Researcher: Which surface does this minibinder cover? The target is a bacterial CYTH domain-containing protein.

Target sequence: MPNTFDAVPEGAHERSTAFLAVDAPQERLEQVMDEAGLHRGSLREQDGYTIPFREGGVLRIRVVEGDDQGRTGLEFTADGPTVERLEHIKQVAGEEVGASLGRSESLTWQPVD

Starting binder: HHSPGLFAVIARAAVRELRRIAAEAERLEAAGRSLEEPERLAVRVRRKYRLSDDEMNRVLRRLQRDTGTSREVMLALYAALFPENQ

Predicted complex (target, then binder):
Amino acid sequence: MPNTFDAVPEGAHERSTAFLAVDAPQERLEQVMDEAGLHRGSLREQDGYTIPFREGGVLRIRVVEGDDQGRTGLEFTADGPTVERLEHIKQVAGEEVGASLGRSESLTWQPVD
Amino acid sequence: HHSPGLFAVIARAAVRELRRIAAEAERLEAAGRSLEEPERLAVRVRRKYRLSDDEMNRVLRRLQRDTGTSREVMLALYAALFPENQ
């Protein structure tokens, strides 16, 4: 399936993922969204939120509880129509997570083809 | 911005207008066409009813819940109505 948000061109997009291991990921996600002020501009999904960016791209944050790898935490997916938009979205995600959790923890991103 | 009773009336009116806008957006999305016009109209609805950020969010959640508007159209509306995420 092509990317479903129209800010990311079909057939050409940049995507990266990061995982943050945390206890009680559902409660933690609500804390991040509250403290970052993101609830109002984000689509609520069954297991997380999708945050659209007006200049293009999306950030998706999902709660993971016991996946195939046994991981518990928050999965971040950043998707942008260009490398520049992707890097901007990754920077925003890192700043908001760090500020909300009260620590200077950086997200480690892995590119996705 | 609105009292609870006034908001209840205004929200019904705003959702009714947004339902028509979202239906047109669905047709445009299916046709691979731009959503700029539905987005502009949604912004005008917010201005018409003087909806605060919280009120606008509550209207959009009701729209999605009540009408089954697609994820793609809802994301376009959120992006247009809350421009601080750039």

Modeller: It lies across the target's strands around Leu43, Thr50 and Pro52 and the adjoining Arg40 loop, using its third and fourth helices and its tail. Every structure and outcome here is computed, and none has been confirmed by experiment. Each mutant is built on the reference, the best design so far, and compared with it.

Researcher: What does p.Asn85Phe do in the binder's tail?

Modeller: Computed binding goes up, and this mutant becomes the reference. Asparagine rests against the target's Phe53. Phenylalanine does too, keeps the backbone hydrogen bond to target Arg54, and also reaches Leu38, Ile51 and Val92. The ring probably buries a hydrophobic patch that the small amide leaves open.

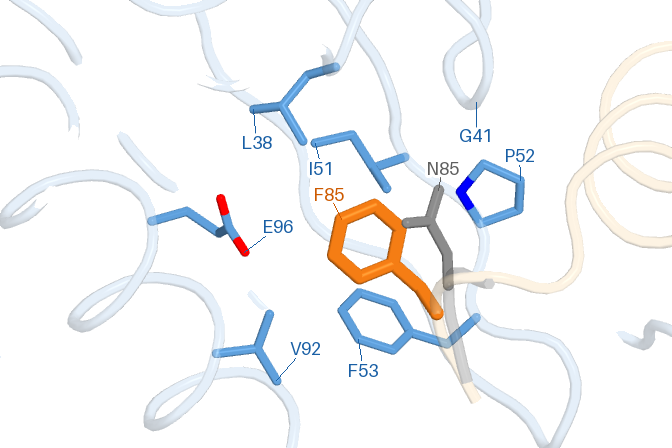
Binder p.Asn85Phe, old side chain gray and new orange, with target residues including Leu38, Ile51, Phe53 and Val92 in blue. Each close-up shows one of several predicted models, with close polar atoms joined by dashes; the text follows the consensus of the predictions, so the two can differ.

Researcher: And p.Gln86Asn, at the very end of the chain?

Modeller: It ranks worse. The glutamine's backbone hydrogen-bonds to the target's Glu55 and Arg85. The shorter asparagine leans on Glu55 but gives up those bonds for one to target His88, apparently a poor trade.

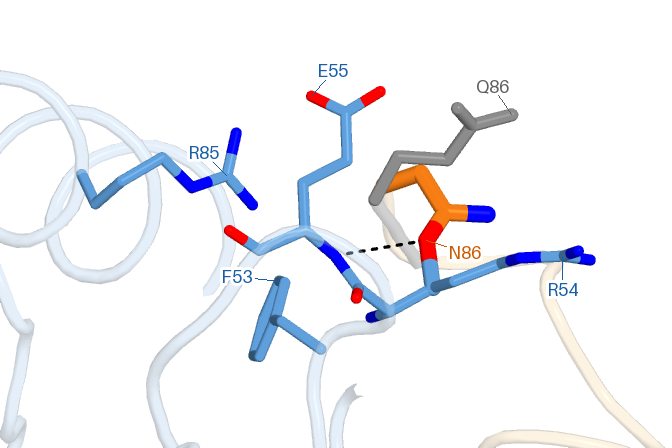
Binder p.Gln86Asn beside target Arg54, Glu55 and Arg85.

Researcher: How about p.Phe82Leu, where the tail begins?

Modeller: Computed binding goes down sharply. The phenylalanine covers target Arg40 and Gly41, and with leucine the complex has no reliable predicted arrangement. This reference may depend on the ring to seat its tail.

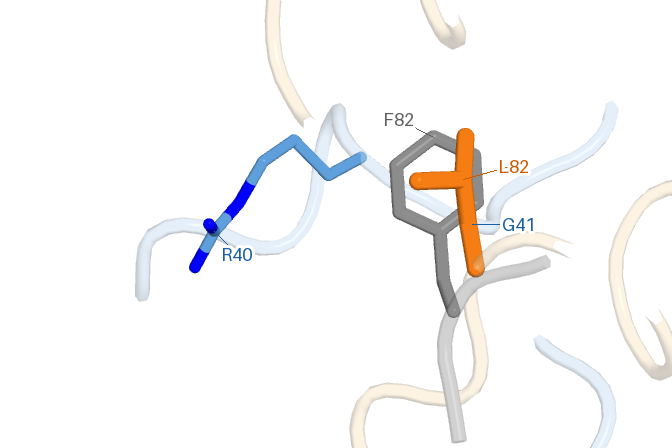
Binder p.Phe82Leu near target Arg40 and Gly41.

Researcher: What comes of p.Glu72Arg+p.Glu84Asn+p.Gln86Asn?

Modeller: The combination is predicted to boost binding, and all three carry forward. Both glutamates only graze the target. Now Arg72, on helix 4, meets target Ala7 and hydrogen-bonds to the Val8 backbone, while binder Asn84 touches target Leu38 and bonds to the Arg40 backbone. Binder Asn86 this time keeps the bonds to target Glu55 and Arg85. The new backbone bonds plausibly help, but no single substitution can take the credit.

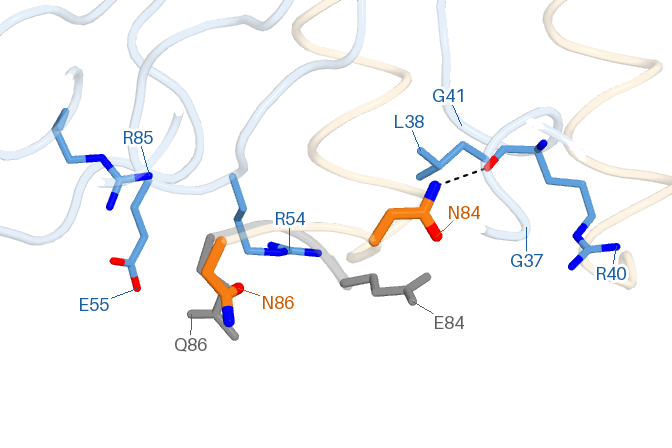
Binder p.Glu84Asn and p.Gln86Asn with target Leu38, Arg40, Glu55 and Arg85.

Researcher: Over on helix 2, what about p.Glu39Thr?

Modeller: That is predicted to diminish binding. The shorter, uncharged side chain touches the target's Phe5 instead of Thr4, a shift that doesn't explain the loss.

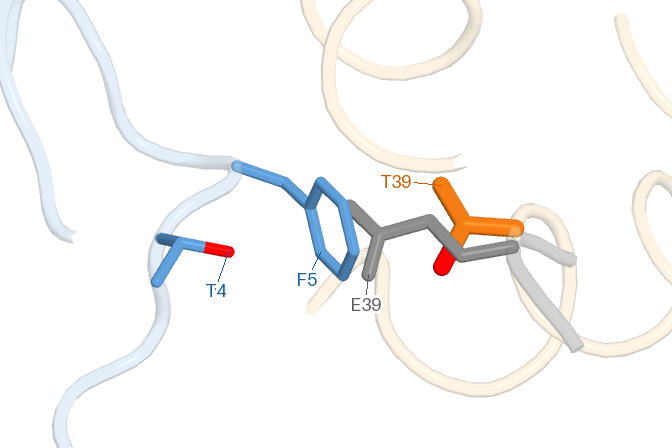
Binder p.Glu39Thr near target Thr4 and Phe5.

Researcher: How does p.Arg71Gln+p.Ala79Met+p.Phe85Leu fare?

Modeller: It ranks far worse, with no dependable placement on the target. In the reference, binder Arg71 forms a salt bridge with target Glu45, Ala79 sits against the target's Phe5 and Pro52, and binder Phe85 fills the hydrophobic patch. Lost charge, crowding and a smaller anchor could each contribute.

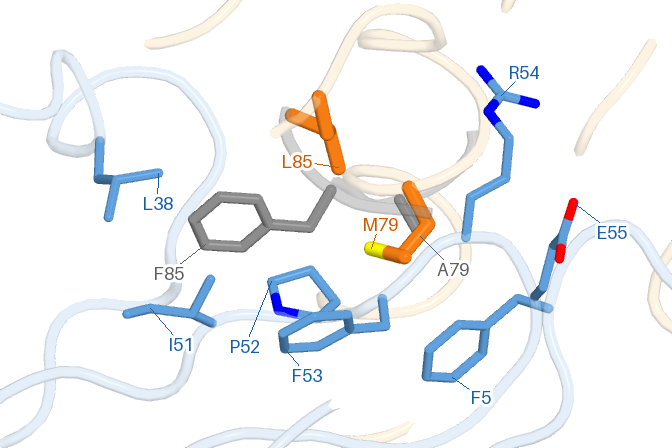
Binder p.Ala79Met and p.Phe85Leu, laid onto the earlier design's pose, near target Phe5, Pro52 and Phe53.

Researcher: What does p.Phe82Leu do in the present reference?

Modeller: Here it is predicted to be helpful, and it is kept. Leucine stays on target Gly41 and lets go of Arg40, while binder Gln64 gains a hydrogen bond to the target's Arg44 backbone. Since the earlier attempt, the binder has acquired Arg72, Asn84 and Asn86. Perhaps Asn84's hold on the target's Arg40 loop makes the ring dispensable.

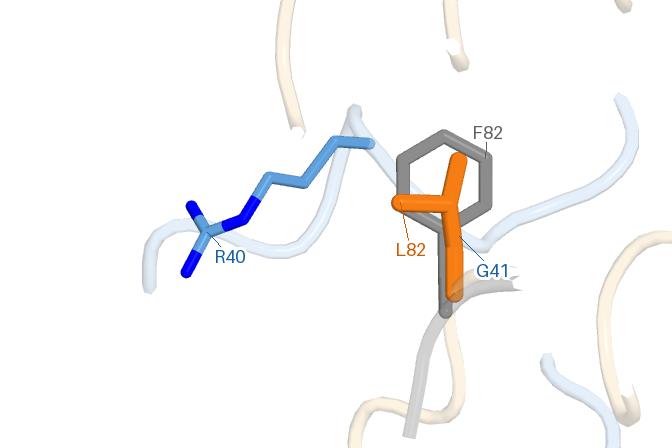
Binder p.Phe82Leu against target Arg40 and Gly41.

Researcher: And p.Ala13Glu, in helix 1?

Modeller: It is predicted to be harmless, with no real gain, so the reference stands. Neither side chain makes lasting contact with the target, which probably explains why the added charge matters little.

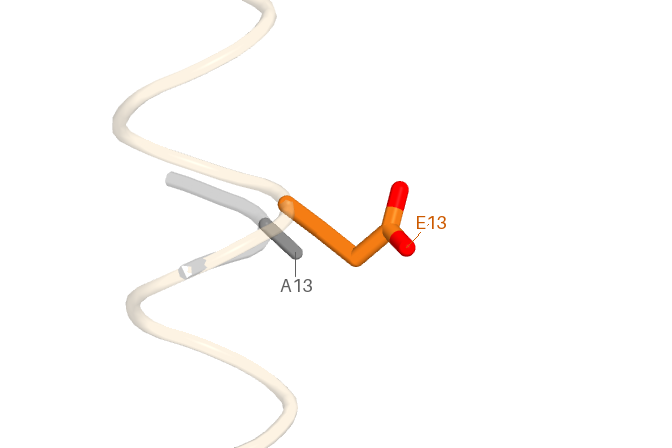
Binder p.Ala13Glu, with no target residue close enough to draw.

Researcher: Back in the tail, what about p.Phe85Met?

Modeller: The mutant is predicted to bind more weakly. Methionine retains the target's Leu38, Phe53, Val92 and Glu96 and the backbone bond to Arg54, but loses Ile51. A flexible chain seems to fill this patch less completely than a flat ring.

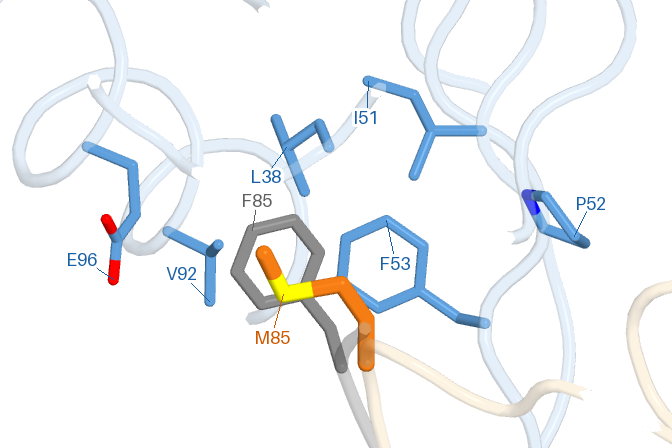
Binder p.Phe85Met among target Leu38, Ile51, Phe53 and Val92.

Researcher: What happens with p.Leu75Ile, in helix 4?

Modeller: It ranks about level and isn't adopted. Like leucine, isoleucine lies on target Leu43, Thr50 and Pro52, and it adds Val58. Meanwhile binder Gln64 and Arg71 slip off target Leu43, and binder Ala79 off Phe5, so gains and losses may cancel.

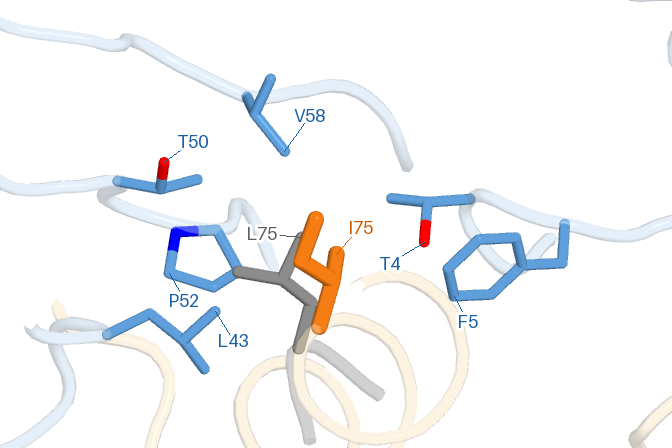
Binder p.Leu75Ile over target Leu43, Thr50, Pro52 and Val58.

Researcher: One turn along, p.Ala79Glu?

Modeller: Computed binding goes down steeply. Alanine fits against the target's Phe5 and Pro52, while glutamate keeps only Pro52. A larger, charged group probably pays to shed water in this nonpolar spot without finding a partner.

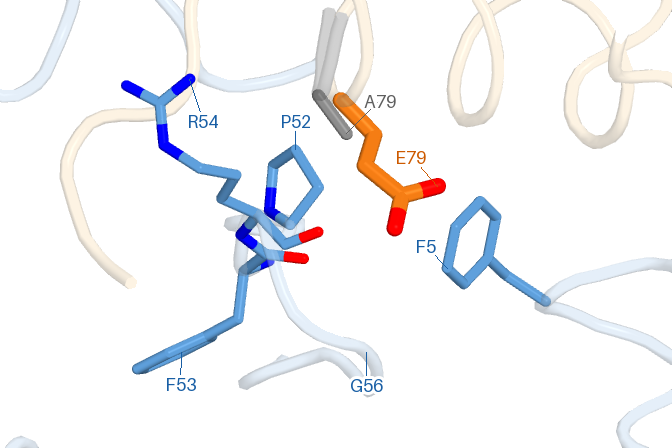
Binder p.Ala79Glu beside target Phe5 and Pro52.

Researcher: And p.Leu75Met+p.Ala79Pro+p.Asn84Arg?

Modeller: Together they are predicted to be very harmful, leaving no trustworthy bound structure. They alter the binder's contacts with target Pro52 and replace the asparagine that holds the target's Arg40 backbone. Proline could also distort helix 4, though the effects can't be separated.

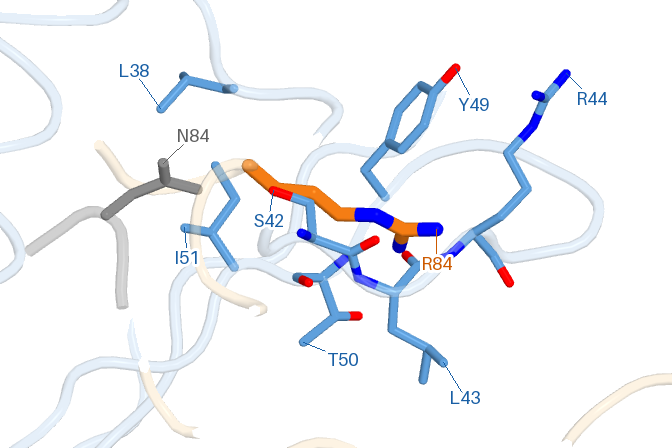
Binder p.Asn84Arg, laid onto the earlier design's pose, near target Leu38, Ser42 and Arg44.

Researcher: What about p.Leu75Arg?

Modeller: It is predicted to diminish binding. Arginine touches target Leu43, Thr50 and Val58 but loses Pro52, and binder Gln64 and Arg71 come away from Leu43. Isoleucine tolerates similar losses nearby, so the likelier causes are the missing Pro52 contact and a charge on a largely nonpolar surface.

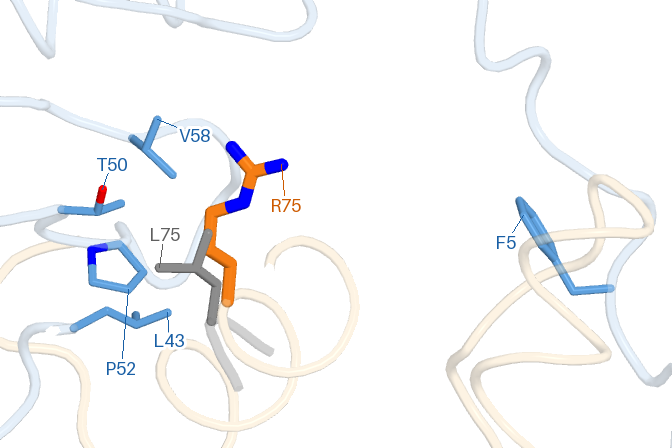
Binder p.Leu75Arg near target Leu43, Thr50, Pro52 and Val58.

Researcher: On helix 3, how does p.Arg61Lys do?

Modeller: Computed binding is essentially unchanged, so arginine stays. It hydrogen-bonds to the backbone of target His39 and Ser42 and rests against Arg44. Lysine keeps just the Ser42 bond, suggesting that one well-placed donor may be enough.

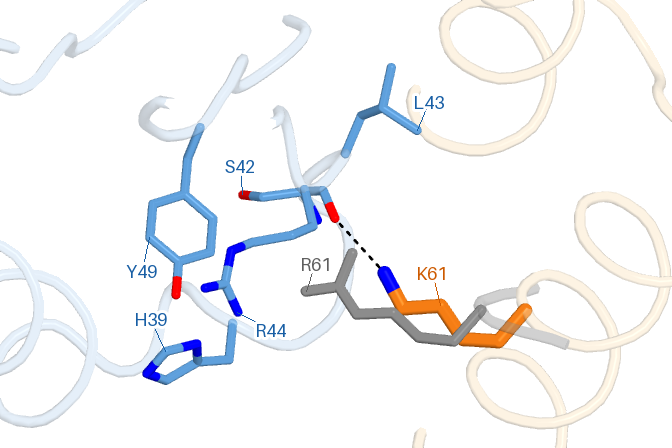
Binder p.Arg61Lys with target His39, Ser42 and Arg44.

Researcher: And p.Leu82Gly?

Modeller: That ranks worse. The contact with target Gly41 disappears along with the side chain. The binder's backbone gains hydrogen bonds to target Arg54, but these apparently don't make up for lost packing and a more flexible tail.

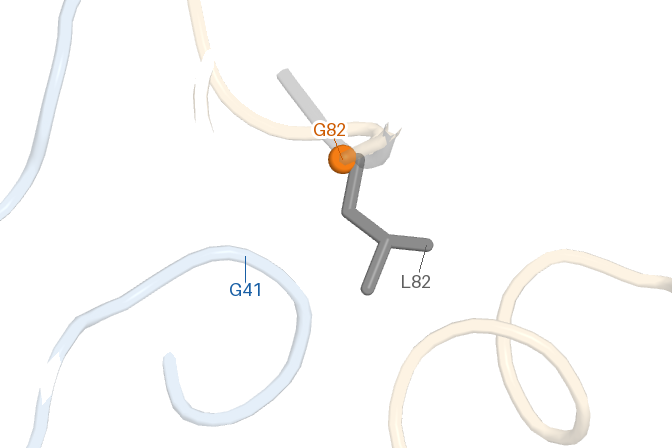
Binder p.Leu82Gly opposite target Gly41.

Researcher: What does p.Asp53Glu+p.Asn57Tyr+p.Arg61Phe do to helix 3?

Modeller: The mutant is predicted to bind far more weakly. Binder Glu53 turns a simple contact with target Arg40 into a salt bridge, and Tyr57 touches Arg40 as asparagine does. Binder Phe61, however, cannot donate side-chain hydrogen bonds and loses its hold on the target. That is a plausible cause, though it isn't tested alone.

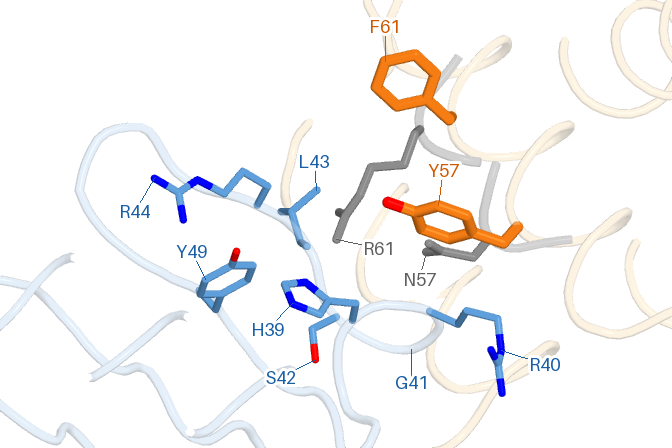
Binder p.Asn57Tyr and p.Arg61Phe along target His39, Arg40, Ser42 and Arg44.

Researcher: How about p.Leu75Phe+p.Phe85Ser+p.Asn86Ile?

Modeller: Computed binding goes down heavily, and no convincing complex emerges. Serine removes the ring from the target's Phe53 patch, isoleucine cannot make asparagine's side-chain hydrogen bond to target Arg54, and phenylalanine may crowd the target's Leu43 and Pro52. Any of these could contribute.

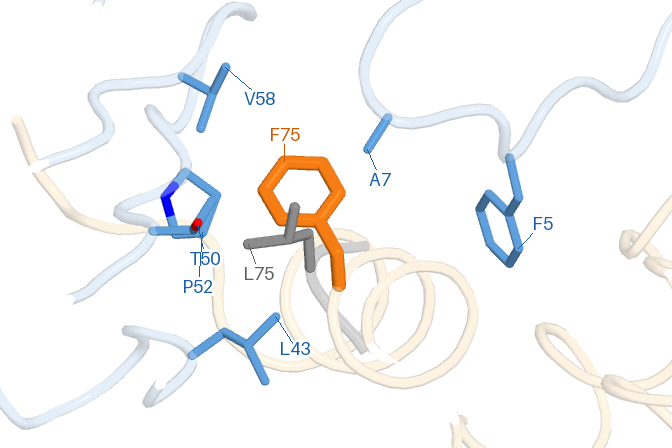
Binder p.Leu75Phe, laid over target Leu43, Thr50, Pro52 and Val58.

Researcher: And p.Arg58Ala+p.Arg71Lys+p.Leu75Ile?

Modeller: This mutant is predicted to bind more tightly and becomes the reference. Binder position 58 stays clear of the target either way. Binder Lys71 keeps the salt bridge to target Glu45, still near the like-charged Arg60, but gives up Leu43 and the hydrogen bond to Thr50. Binder Ile75 again adds target Val58. Since isoleucine alone is neutral, the gain seems to need one or both of its companions, and the contacts don't show why.

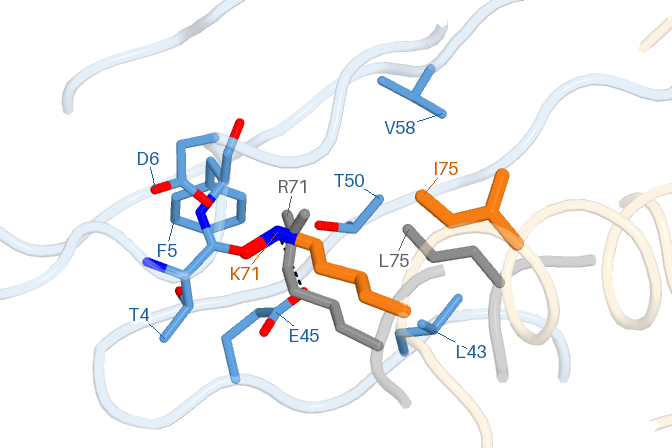
Binder p.Arg71Lys and p.Leu75Ile with target Leu43, Glu45, Thr50 and Val58.

Researcher: What about p.Met74Arg, in helix 4?

Modeller: It is predicted to be harmful. Arginine lies more fully against target Leu43, which methionine only brushes, but binder Asn57 and Arg61 lose their hydrogen bonds to the backbone of target Gly41 and His39. The long, charged side chain may push helix 3 out of position.

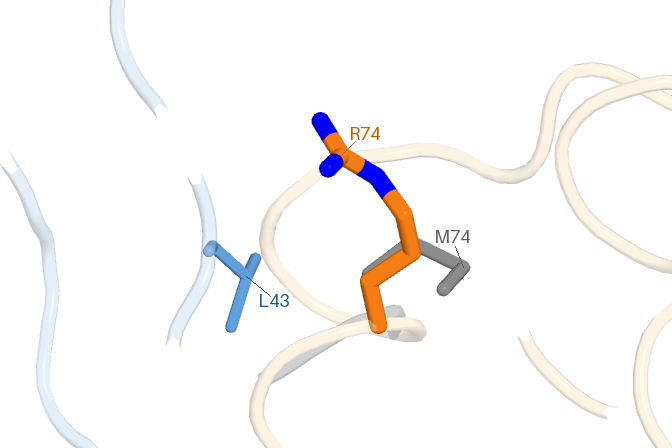
Binder p.Met74Arg beside target Leu43.

Researcher: Which design comes out best overall?

Modeller: The one carrying p.Arg58Ala+p.Arg71Lys+p.Glu72Arg+p.Leu75Ile+p.Phe82Leu+p.Glu84Asn+p.Asn85Phe+p.Gln86Asn. It ranks far better than the starting binder, and its interface is predicted with confidence.

Final binder: HHSPGLFAVIARAAVRELRRIAAEAERLEAAGRSLEEPERLAVRVRRKYRLSDDEMNAVLRRLQRDTGTSKRVMIALYAALLPNFN

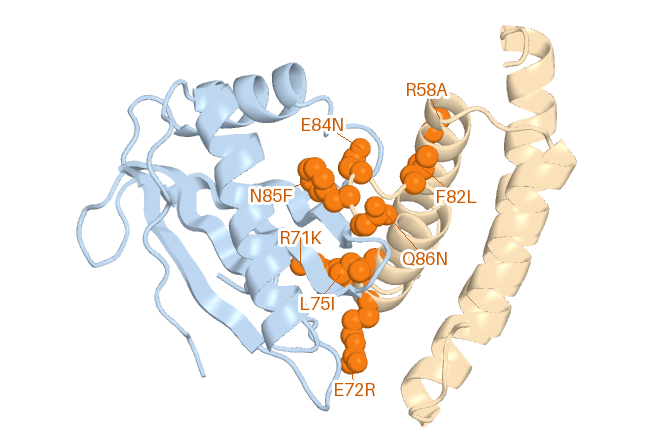
The whole final complex, target pale blue and binder pale orange, with side chains that differ from the start as orange spheres.

Researcher: So what does this target want from a binder?

Modeller: The predictions favor an aromatic ring at binder position 85, filling the patch formed by target Leu38, Ile51, Phe53 and Val92. Around it, the tail hydrogen-bonds to the target's backbone at Arg40, Arg54 and Glu55. Binder position 82 does best with a hydrophobic side chain over target Gly41, leucine or phenylalanine depending on the rest of the design.

On helix 4, they favor leucine or isoleucine at 75 over the target's Leu43, Thr50 and Pro52, with binder Tyr78 alongside, although that tyrosine is never varied. Small, nonpolar alanine suits 79, and a positive charge at 71 pairs with target Glu45. On helix 3, arginine or lysine at 61 bonds to the target's backbone, while binder Asp53, Asp54 and Asn57 surround target Arg40.

They disfavor arginine at binder positions 74 and 75, glutamate at 79, glycine at 82 and giving up the ring at 85. Substitutions at 82 and 86 should be judged afresh whenever their neighbours change.